User: What is the target?

Advisor: It is the single-stranded DNA-binding protein of Salinibacter ruber, from a family that coats exposed DNA during replication and repair.

User: Here are the sequences.

Target: MPNRSINRNTFIGNLGDTPELTRVSENSVVCNFPLALDDSYEKNGETVEQTVWVEIEAWGKLGEICEQYLDRGSQVYIEGKLVSSTWEDEHGQTRKDLSVRAQEVQFLDSPGDAGGDGAMRQSDPAPEPTSQASGGQDDTFEPDDDLPF

Starting binder: SIARTVERIERRLDRGEPVDLERAIALGERYLKMVGKHMDYAGPSDESERLKARLVRLTKRLKAKLARERHHQ

Folding the sequences together gives this model.
Amino acid sequence: MPNRSINRNTFIGNLGDTPELTRVSENSVVCNFPLALDDSYEKNGETVEQTVWVEIEAWGKLGEICEQYLDRGSQVYIEGKLVSSTWEDEHGQTRKDLSVRAQEVQFLDSPGDAGGDGAMRQSDPAPEPTSQASGGQDDTFEPDDDLPF
Amino acid sequence: SIARTVERIERRLDRGEPVDLERAIALGERYLKMVGKHMDYAGPSDESERLKARLVRLTKRLKAKLARERHHQ
Repeated sequence: MPNRSINRNTFIGNLGDTPELTRVSENSVVCNFPLALDDSYEKNGETVEQTVWVEIEAWGKLGEICEQYLDRGSQVYIEGKLVSSTWEDEHGQTRKDLSVRAQEVQFLDSPGDAGGDGAMRQSDPAPEPTSQASGGQDDTFEPDDDLPF
Repeated sequence: SIARTVERIERRLDRGEPVDLERAIALGERYLKMVGKHMDYAGPSDESERLKARLVRLTKRLKAKLARERHHQ
């Protein structure tokens, strides 16, 4: 009989930084952002401020939607599963981290307050195609913000 | 894409053109993490293994260059 685990996590929190979309292969994109979870409490009449940080990864169209609509400080509801990843660094050492792979993201902010209709369960955004002619090079350059040159 | 960005950094290094080495190293480490996550998500492939090896070589190259420049002040 197979062992079954429950690995479903839900959060409401605020983005700690601008979401970053990265194309990892021809058919795969991922959006990453840190999510701040308020864990403050009172002790002796004073507020003790405490934040739990969770790294979120959103793949495919969900990731594209996240990058398109979210910004630093945006409040979201997230359902996802905890994933552990291992990789080898340039020295051959195994590195590990934990993150949450989002399965649903609901946008709890809208400009000007009301809005609450930003829930994205399995909707397809209509991406705005931007075609740029590159004089002298044949690559389609996706705008990444922080090229190191 | 990761592959295109890596290629552009390599070409600039080969031509002696300026590269922000600290940012390039940080980017390379981030890309190694992302490629690893992709291999976990979608399974390893010849493409992803080659990209991983290319990133390891690039990051080592960048760190060596940074160390040299710090000696020359």

Where is the site?

Advisor: The binder, a 73-residue miniprotein with three helices, lies across target strands bearing T22, V24, W59 and W87, the loop at E90, and the acidic tail ending in P148 and F149. All structures and outcomes here are computed, and none is measured in an assay. Each mutant is compared with the reference, the best design up to that point.

User: What does K60→R do in the binder's third helix?

Advisor: It is predicted to be neutral, so the reference stays. K60 rests against target E90 and hydrogen-bonds to its backbone. Arginine keeps the positive charge but only grazes E90, suggesting that this bond matters little here.

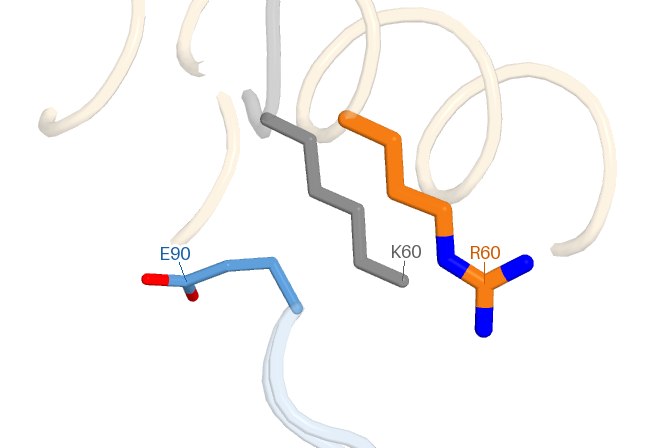
K60→R beside target E90, with the old side chain gray, the new one orange and target residues blue. Only one of the repeated predictions is pictured each time, with dashes for its possible hydrogen bonds; some don't hold up in repeat predictions, and the text doesn't count them.

User: And H38→F with K63→E?

Advisor: Predicted affinity rises, and this mutant becomes the reference. In helix 2, phenylalanine gives up histidine's hydrogen bond to target S28 but keeps touching V24, S28 and W59, and reaches S25. A nonpolar ring plausibly suits that valine and tryptophan. In helix 3, E63 trades a salt bridge with target E90 for a hydrogen bond to H91, despite the like charge nearby. Either change could be responsible.

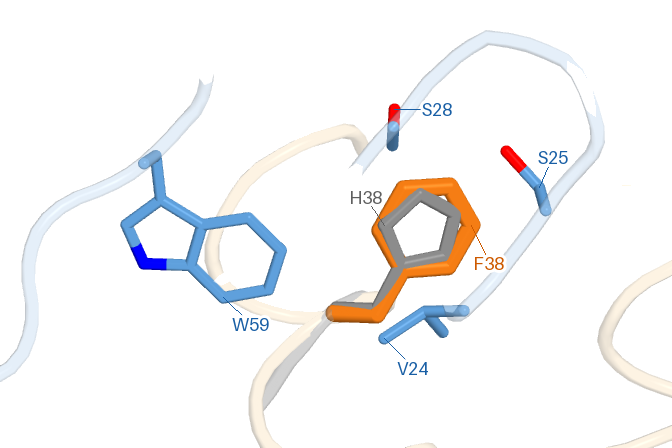
H38→F with target V24, S25, S28 and W59.

User: What about L32→M and L51→H?

Advisor: Computed binding goes down, and neither is kept. L32, in helix 2, touches target D89 and E90, whereas methionine holds only D89. Position 51, in helix 3, merely brushes the target with either residue. The lost contact may matter, or polar histidine may disturb the binder's own packing.

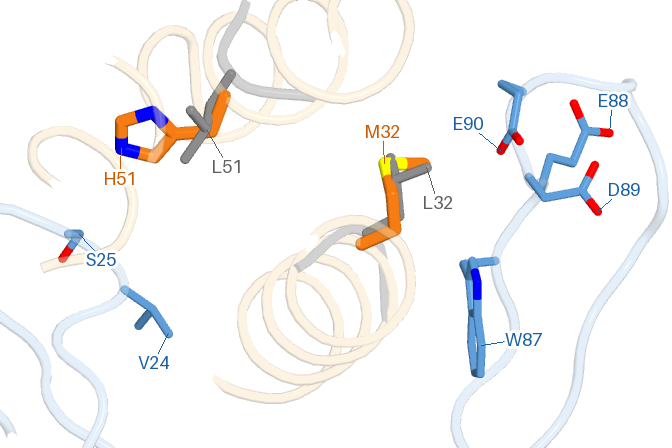
L32→M and L51→H with target V24, S25 and W87 through E90.

User: How do G36→P and F38→H fare?

Advisor: The calculation strongly disfavors them, so both are dropped. G36 lies just within reach of target W87 and F38 covers the V24 and W59 patch, but the mutant cannot be placed reliably. Since the starting design accommodates H38, the likelier culprit is proline, which lacks a backbone NH and could break helix 2.

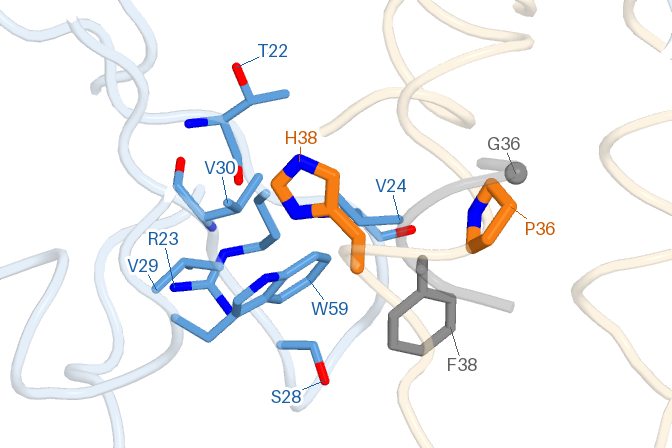
G36→P and F38→H laid onto the earlier pose, with target T22 through V24, S28 through V30, and W59.

User: What happens with R23→Y and K37→L, both in helix 2?

Advisor: Predicted affinity falls sharply, and the reference stands. Binder R23 hydrogen-bonds to the target backbone at D146 and L147. K37 forms salt bridges with target E57 and D97 and a hydrogen bond to S99. No dependable arrangement emerges for the mutant. Removing positive charges from such acidic surroundings is a plausible cause, though their shares are unknown.

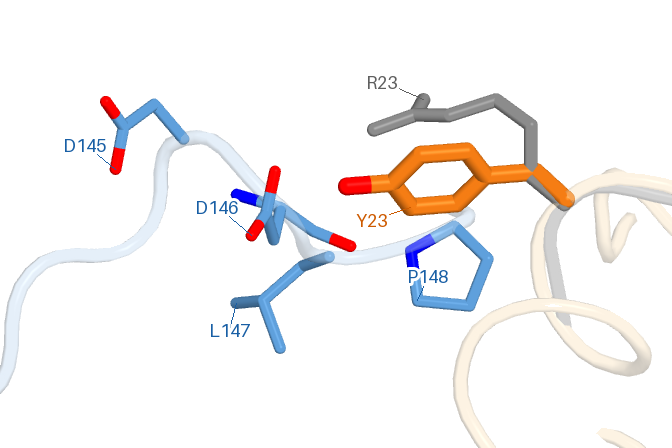
R23→Y laid onto the earlier pose, with target D145 through P148.

User: And T5→Y with V56→Y?

Advisor: This pair is predicted to be deleterious and is left out. In helix 1, T5 skims target L147, while tyrosine settles against P148. In helix 3, Y56 touches target E90 as valine does. These contacts do not explain the decline.

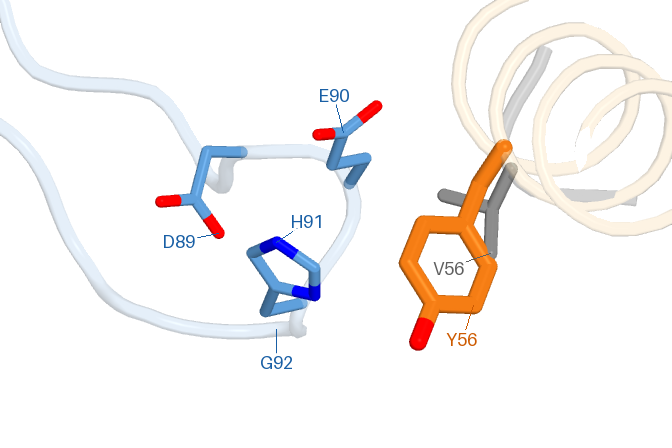
V56→Y with target D89 through G92.

User: What does M34→I do?

Advisor: Computed binding goes up, making this the reference. Both side chains sit against target T22 from helix 2. Binder E29 also gains contact with target E90, while K37 leaves S85. As the only change, isoleucine earns the credit, perhaps because its compact, less flexible shape fits the strand better.

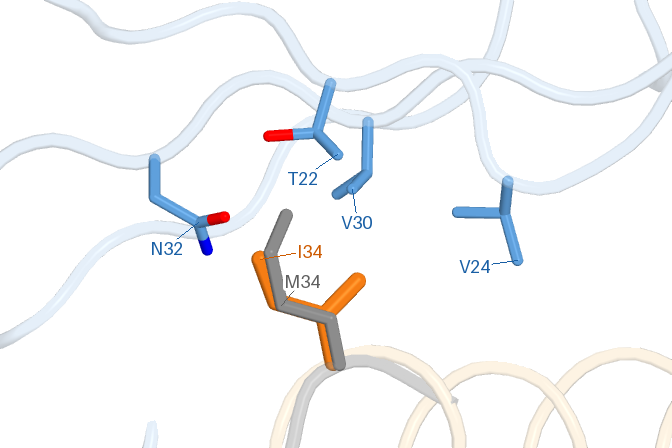
M34→I with target T22, V24, V30 and N32.

User: What about P18→M and F38→Q?

Advisor: Predicted affinity falls, so neither carries forward. Methionine, in the loop after helix 1, makes fuller contact with target F149 than proline does. Glutamine keeps target V24 and W59 but loses S28, and binder K37 loses its salt bridge to D97. A polar amide may suit this patch poorly, though losing proline could also loosen the loop.

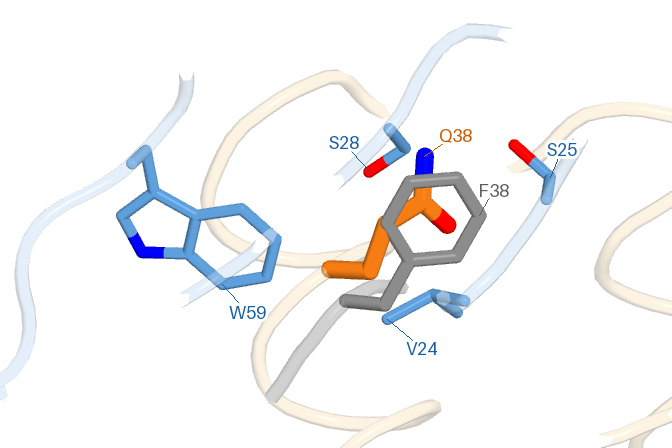
F38→Q with target V24, S25, S28 and W59.

User: What if K60→R comes with V6→A?

Advisor: The calculation favors the combination, which becomes the reference. Position 6, in helix 1, has no lasting target contact with either residue. K60 now only grazes target E90, whereas arginine lies against it and hydrogen-bonds to its backbone. Because K60→R alone is neutral in the starting design, the gain may depend on the altered surroundings or on A6.

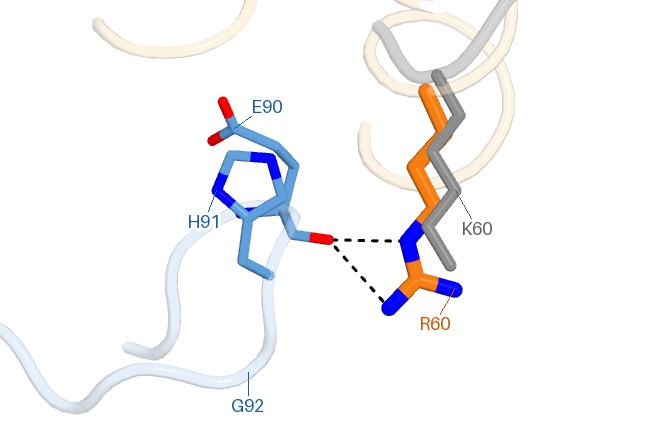
K60→R with target E90, H91 and G92.

User: How about R23→W and F38→I?

Advisor: Computed binding drops steeply, and both are discarded. Binder R23 grips the backbone of the target's tail and F38 meets V24, S28 and W59, but the mutant's placement is too uncertain to give new contacts. Both aromatic replacements of R23 accompany this result, hinting that arginine matters, although neither is isolated.

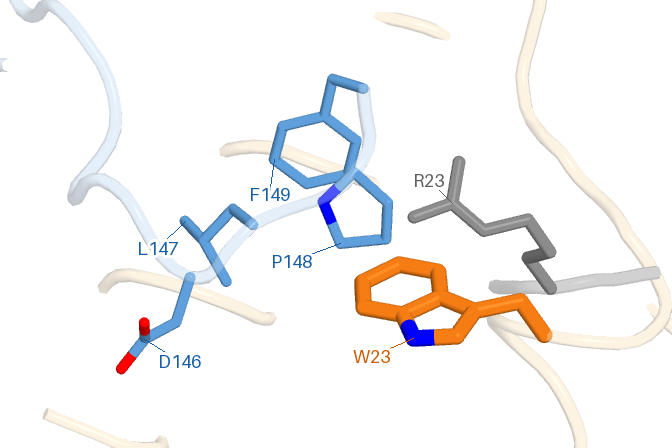
R23→W with target D146 through F149.

User: And F38→L with R60→E?

Advisor: They are predicted to be strongly deleterious, leaving the reference unchanged. Leucine touches the same target residues as phenylalanine. E60 stays against target E90 but loses the backbone hydrogen bond, and binder D40 loses its bond to S85. Adding negative charge beside E90 is the more evident suspect, though leucine may contribute.

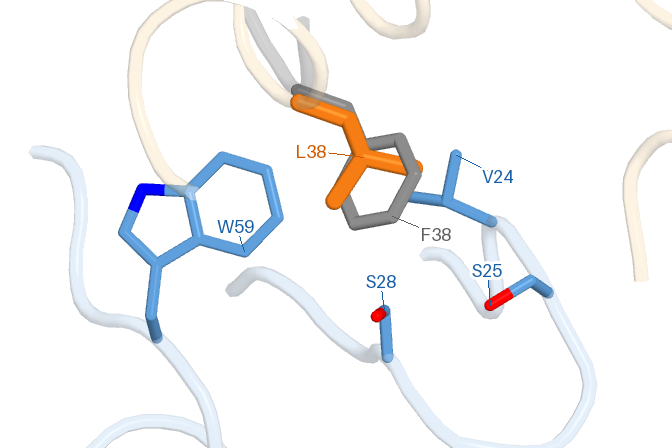
F38→L with target V24, S25, S28 and W59.

User: What does R8→K do in helix 1?

Advisor: Predicted affinity holds steady, so R8 stays. Lysine preserves the contact with target F149 and adds a salt bridge to D144. An exposed ion pair may gain little over contact with water.

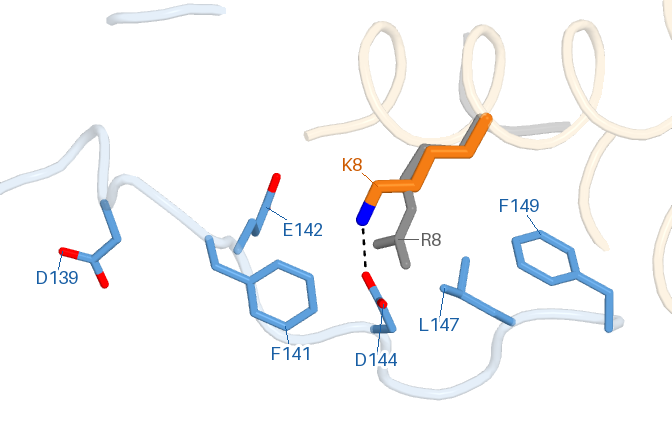
R8→K with target D139, F141, E142, D144, L147 and F149.

User: What about A24→V and E63→D?

Advisor: The calculation disfavors this mutant, and it is set aside. Binder A24, in helix 2, touches target P148. Valine reaches F149 too, but binder R8 loses F149 and I9 loses P148, suggesting that the bulk displaces the tail. The shorter D63 also loses the hydrogen bond to target H91. Either could account for the decline.

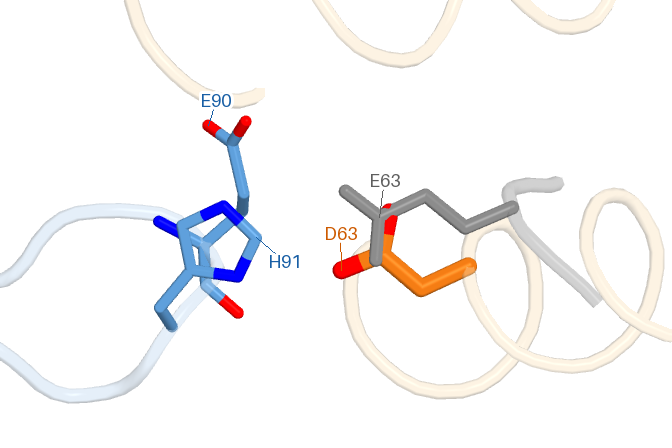
E63→D with target E90 and H91.

User: And G36→A with T59→I?

Advisor: These changes are predicted to be beneficial, and both enter the reference. Alanine's methyl group rests on target W87, which glycine hardly reaches, and alanine generally stabilizes helices. Binder I59, in helix 3, touches target E90 as threonine does, while L32 and R60 lose some contact there. Alanine offers the clearer explanation, but its effect is not isolated.

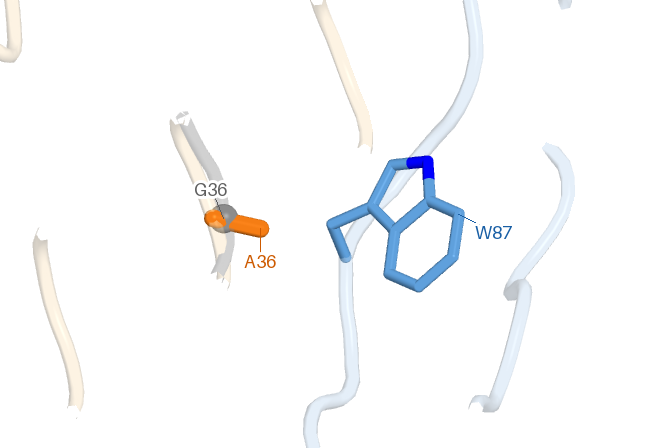
G36→A with target W87.

User: How do R30→N and I34→H fare in helix 2?

Advisor: Computed binding goes down, so both are passed over. Binder R30 is only marginally near target E20, and asparagine has no persistent partner. Histidine exchanges isoleucine's firm contact with target T22 for glancing ones with T22, V24, V30 and N32. Binder K33 also loses its salt bridge to D97. Poorer fit at 34 is a reasonable guess.

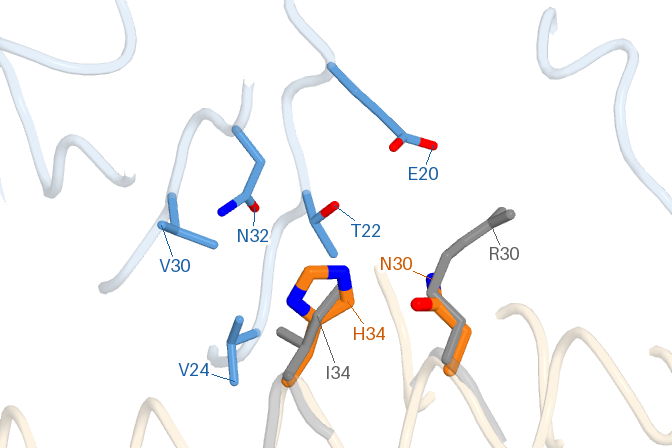
R30→N and I34→H with target E20, T22, V24, V30 and N32.

User: What happens with I2→M and I9→D in helix 1?

Advisor: Predicted affinity falls a long way, and neither is retained. I2 lies against target T22 and V24, with a backbone hydrogen bond to target R23, while I9 meets P148 and F149. In the mutant the binder shifts: M2 touches E20, D9 has no stable partner, and binder R8 and R12 lose F149. Aspartate probably suits this nonpolar end of an acidic tail badly, but both anchors change together.

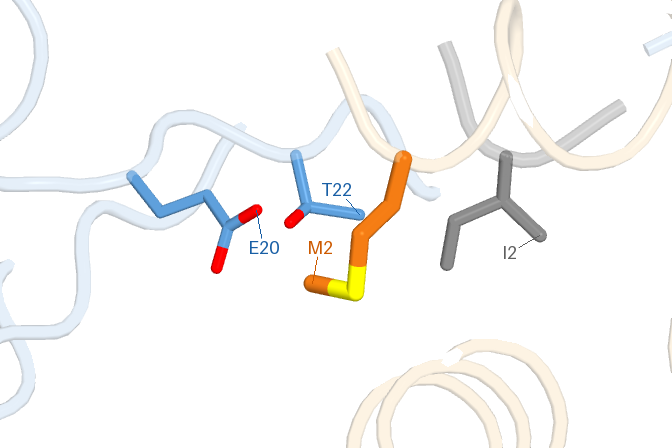
I2→M with target E20 and T22, the old binder laid onto the new pose.

User: And R4→F with I59→L?

Advisor: Computed binding is about the same, and the reference stays. In helix 1, phenylalanine gives up R4's salt bridge to target E142 and finds no regular partner. Binder L59 touches target E90 much as isoleucine does. The salt bridge seems dispensable, unless leucine compensates.

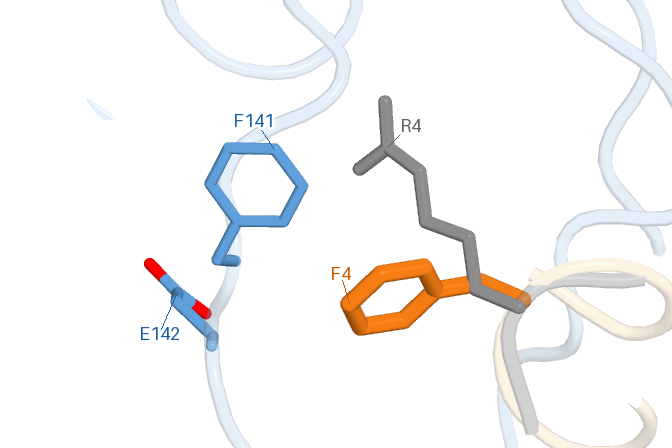
R4→F with target F141 and E142.

User: What about R30→K and F38→A?

Advisor: Together they are predicted to be neutral and are not adopted. K30 forms a salt bridge with target E20, which arginine only approaches. Alanine loses target S28 but still touches V24 and W59, and binder K37 gains contact with W59. These gains may offset the missing ring, so phenylalanine does not appear essential.

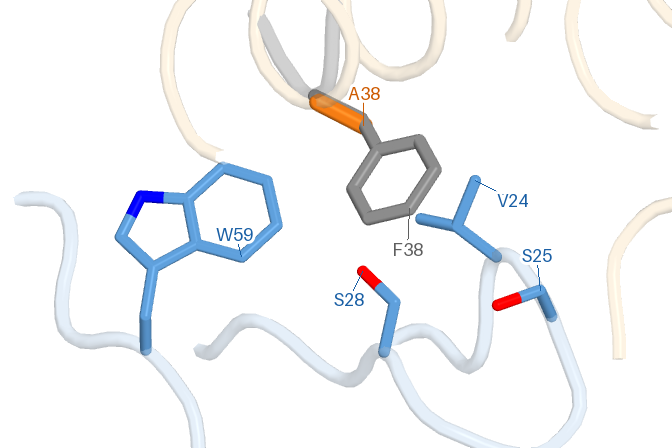
F38→A with target V24, S25, S28 and W59.

User: Which design is best overall?

Advisor: It is the reference carrying V6→A, M34→I, G36→A, H38→F, T59→I, K60→R and K63→E. Its predicted affinity is far above the starting design's, and its interface is modelled with confidence.

Final binder: SIARTAERIERRLDRGEPVDLERAIALGERYLKIVAKFMDYAGPSDESERLKARLVRLIRRLEAKLARERHHQ

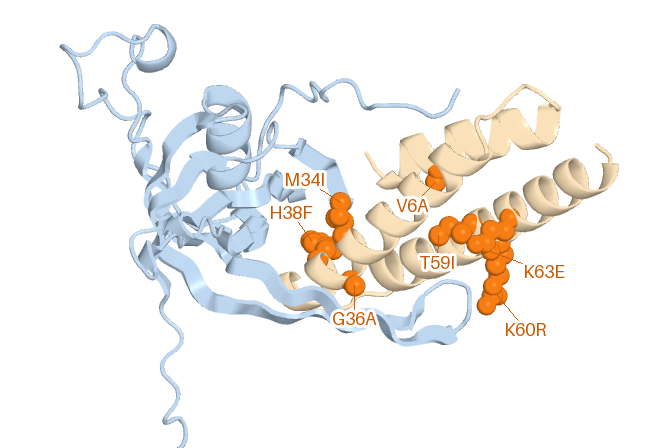
The whole final complex, with the target pale blue, the binder pale orange and side chains that differ from the start as orange spheres.

User: What does this target want from a binder?

Advisor: The predictions favor nonpolar contacts along the strands: binder I2 and I34 against target T22, and a small, helix-friendly A36 against W87. At the target's V24 and W59 patch they favor F38, although alanine is tolerated there alongside K30. Binder Y41 also touches W59 but is never varied.

At the target's tail, the favored designs keep binder I9 and a small A24 against P148, with R23 bonding to the backbone. They also keep binder K33 and K37 facing target D97, with K37 reaching E57. At the target's E90 loop, they use binder R60 to reach the backbone and the full length of E63 to reach H91.

The calculation disfavors mutants with proline in helix 2, acidic residues at binder positions 9 or 60, aromatics at 23, leucine at 37 or histidine at 34. Each comes paired with another change, so these warnings are inferences. Extra contacts alone, whether from tyrosines or an added salt bridge, do not guarantee higher predicted affinity.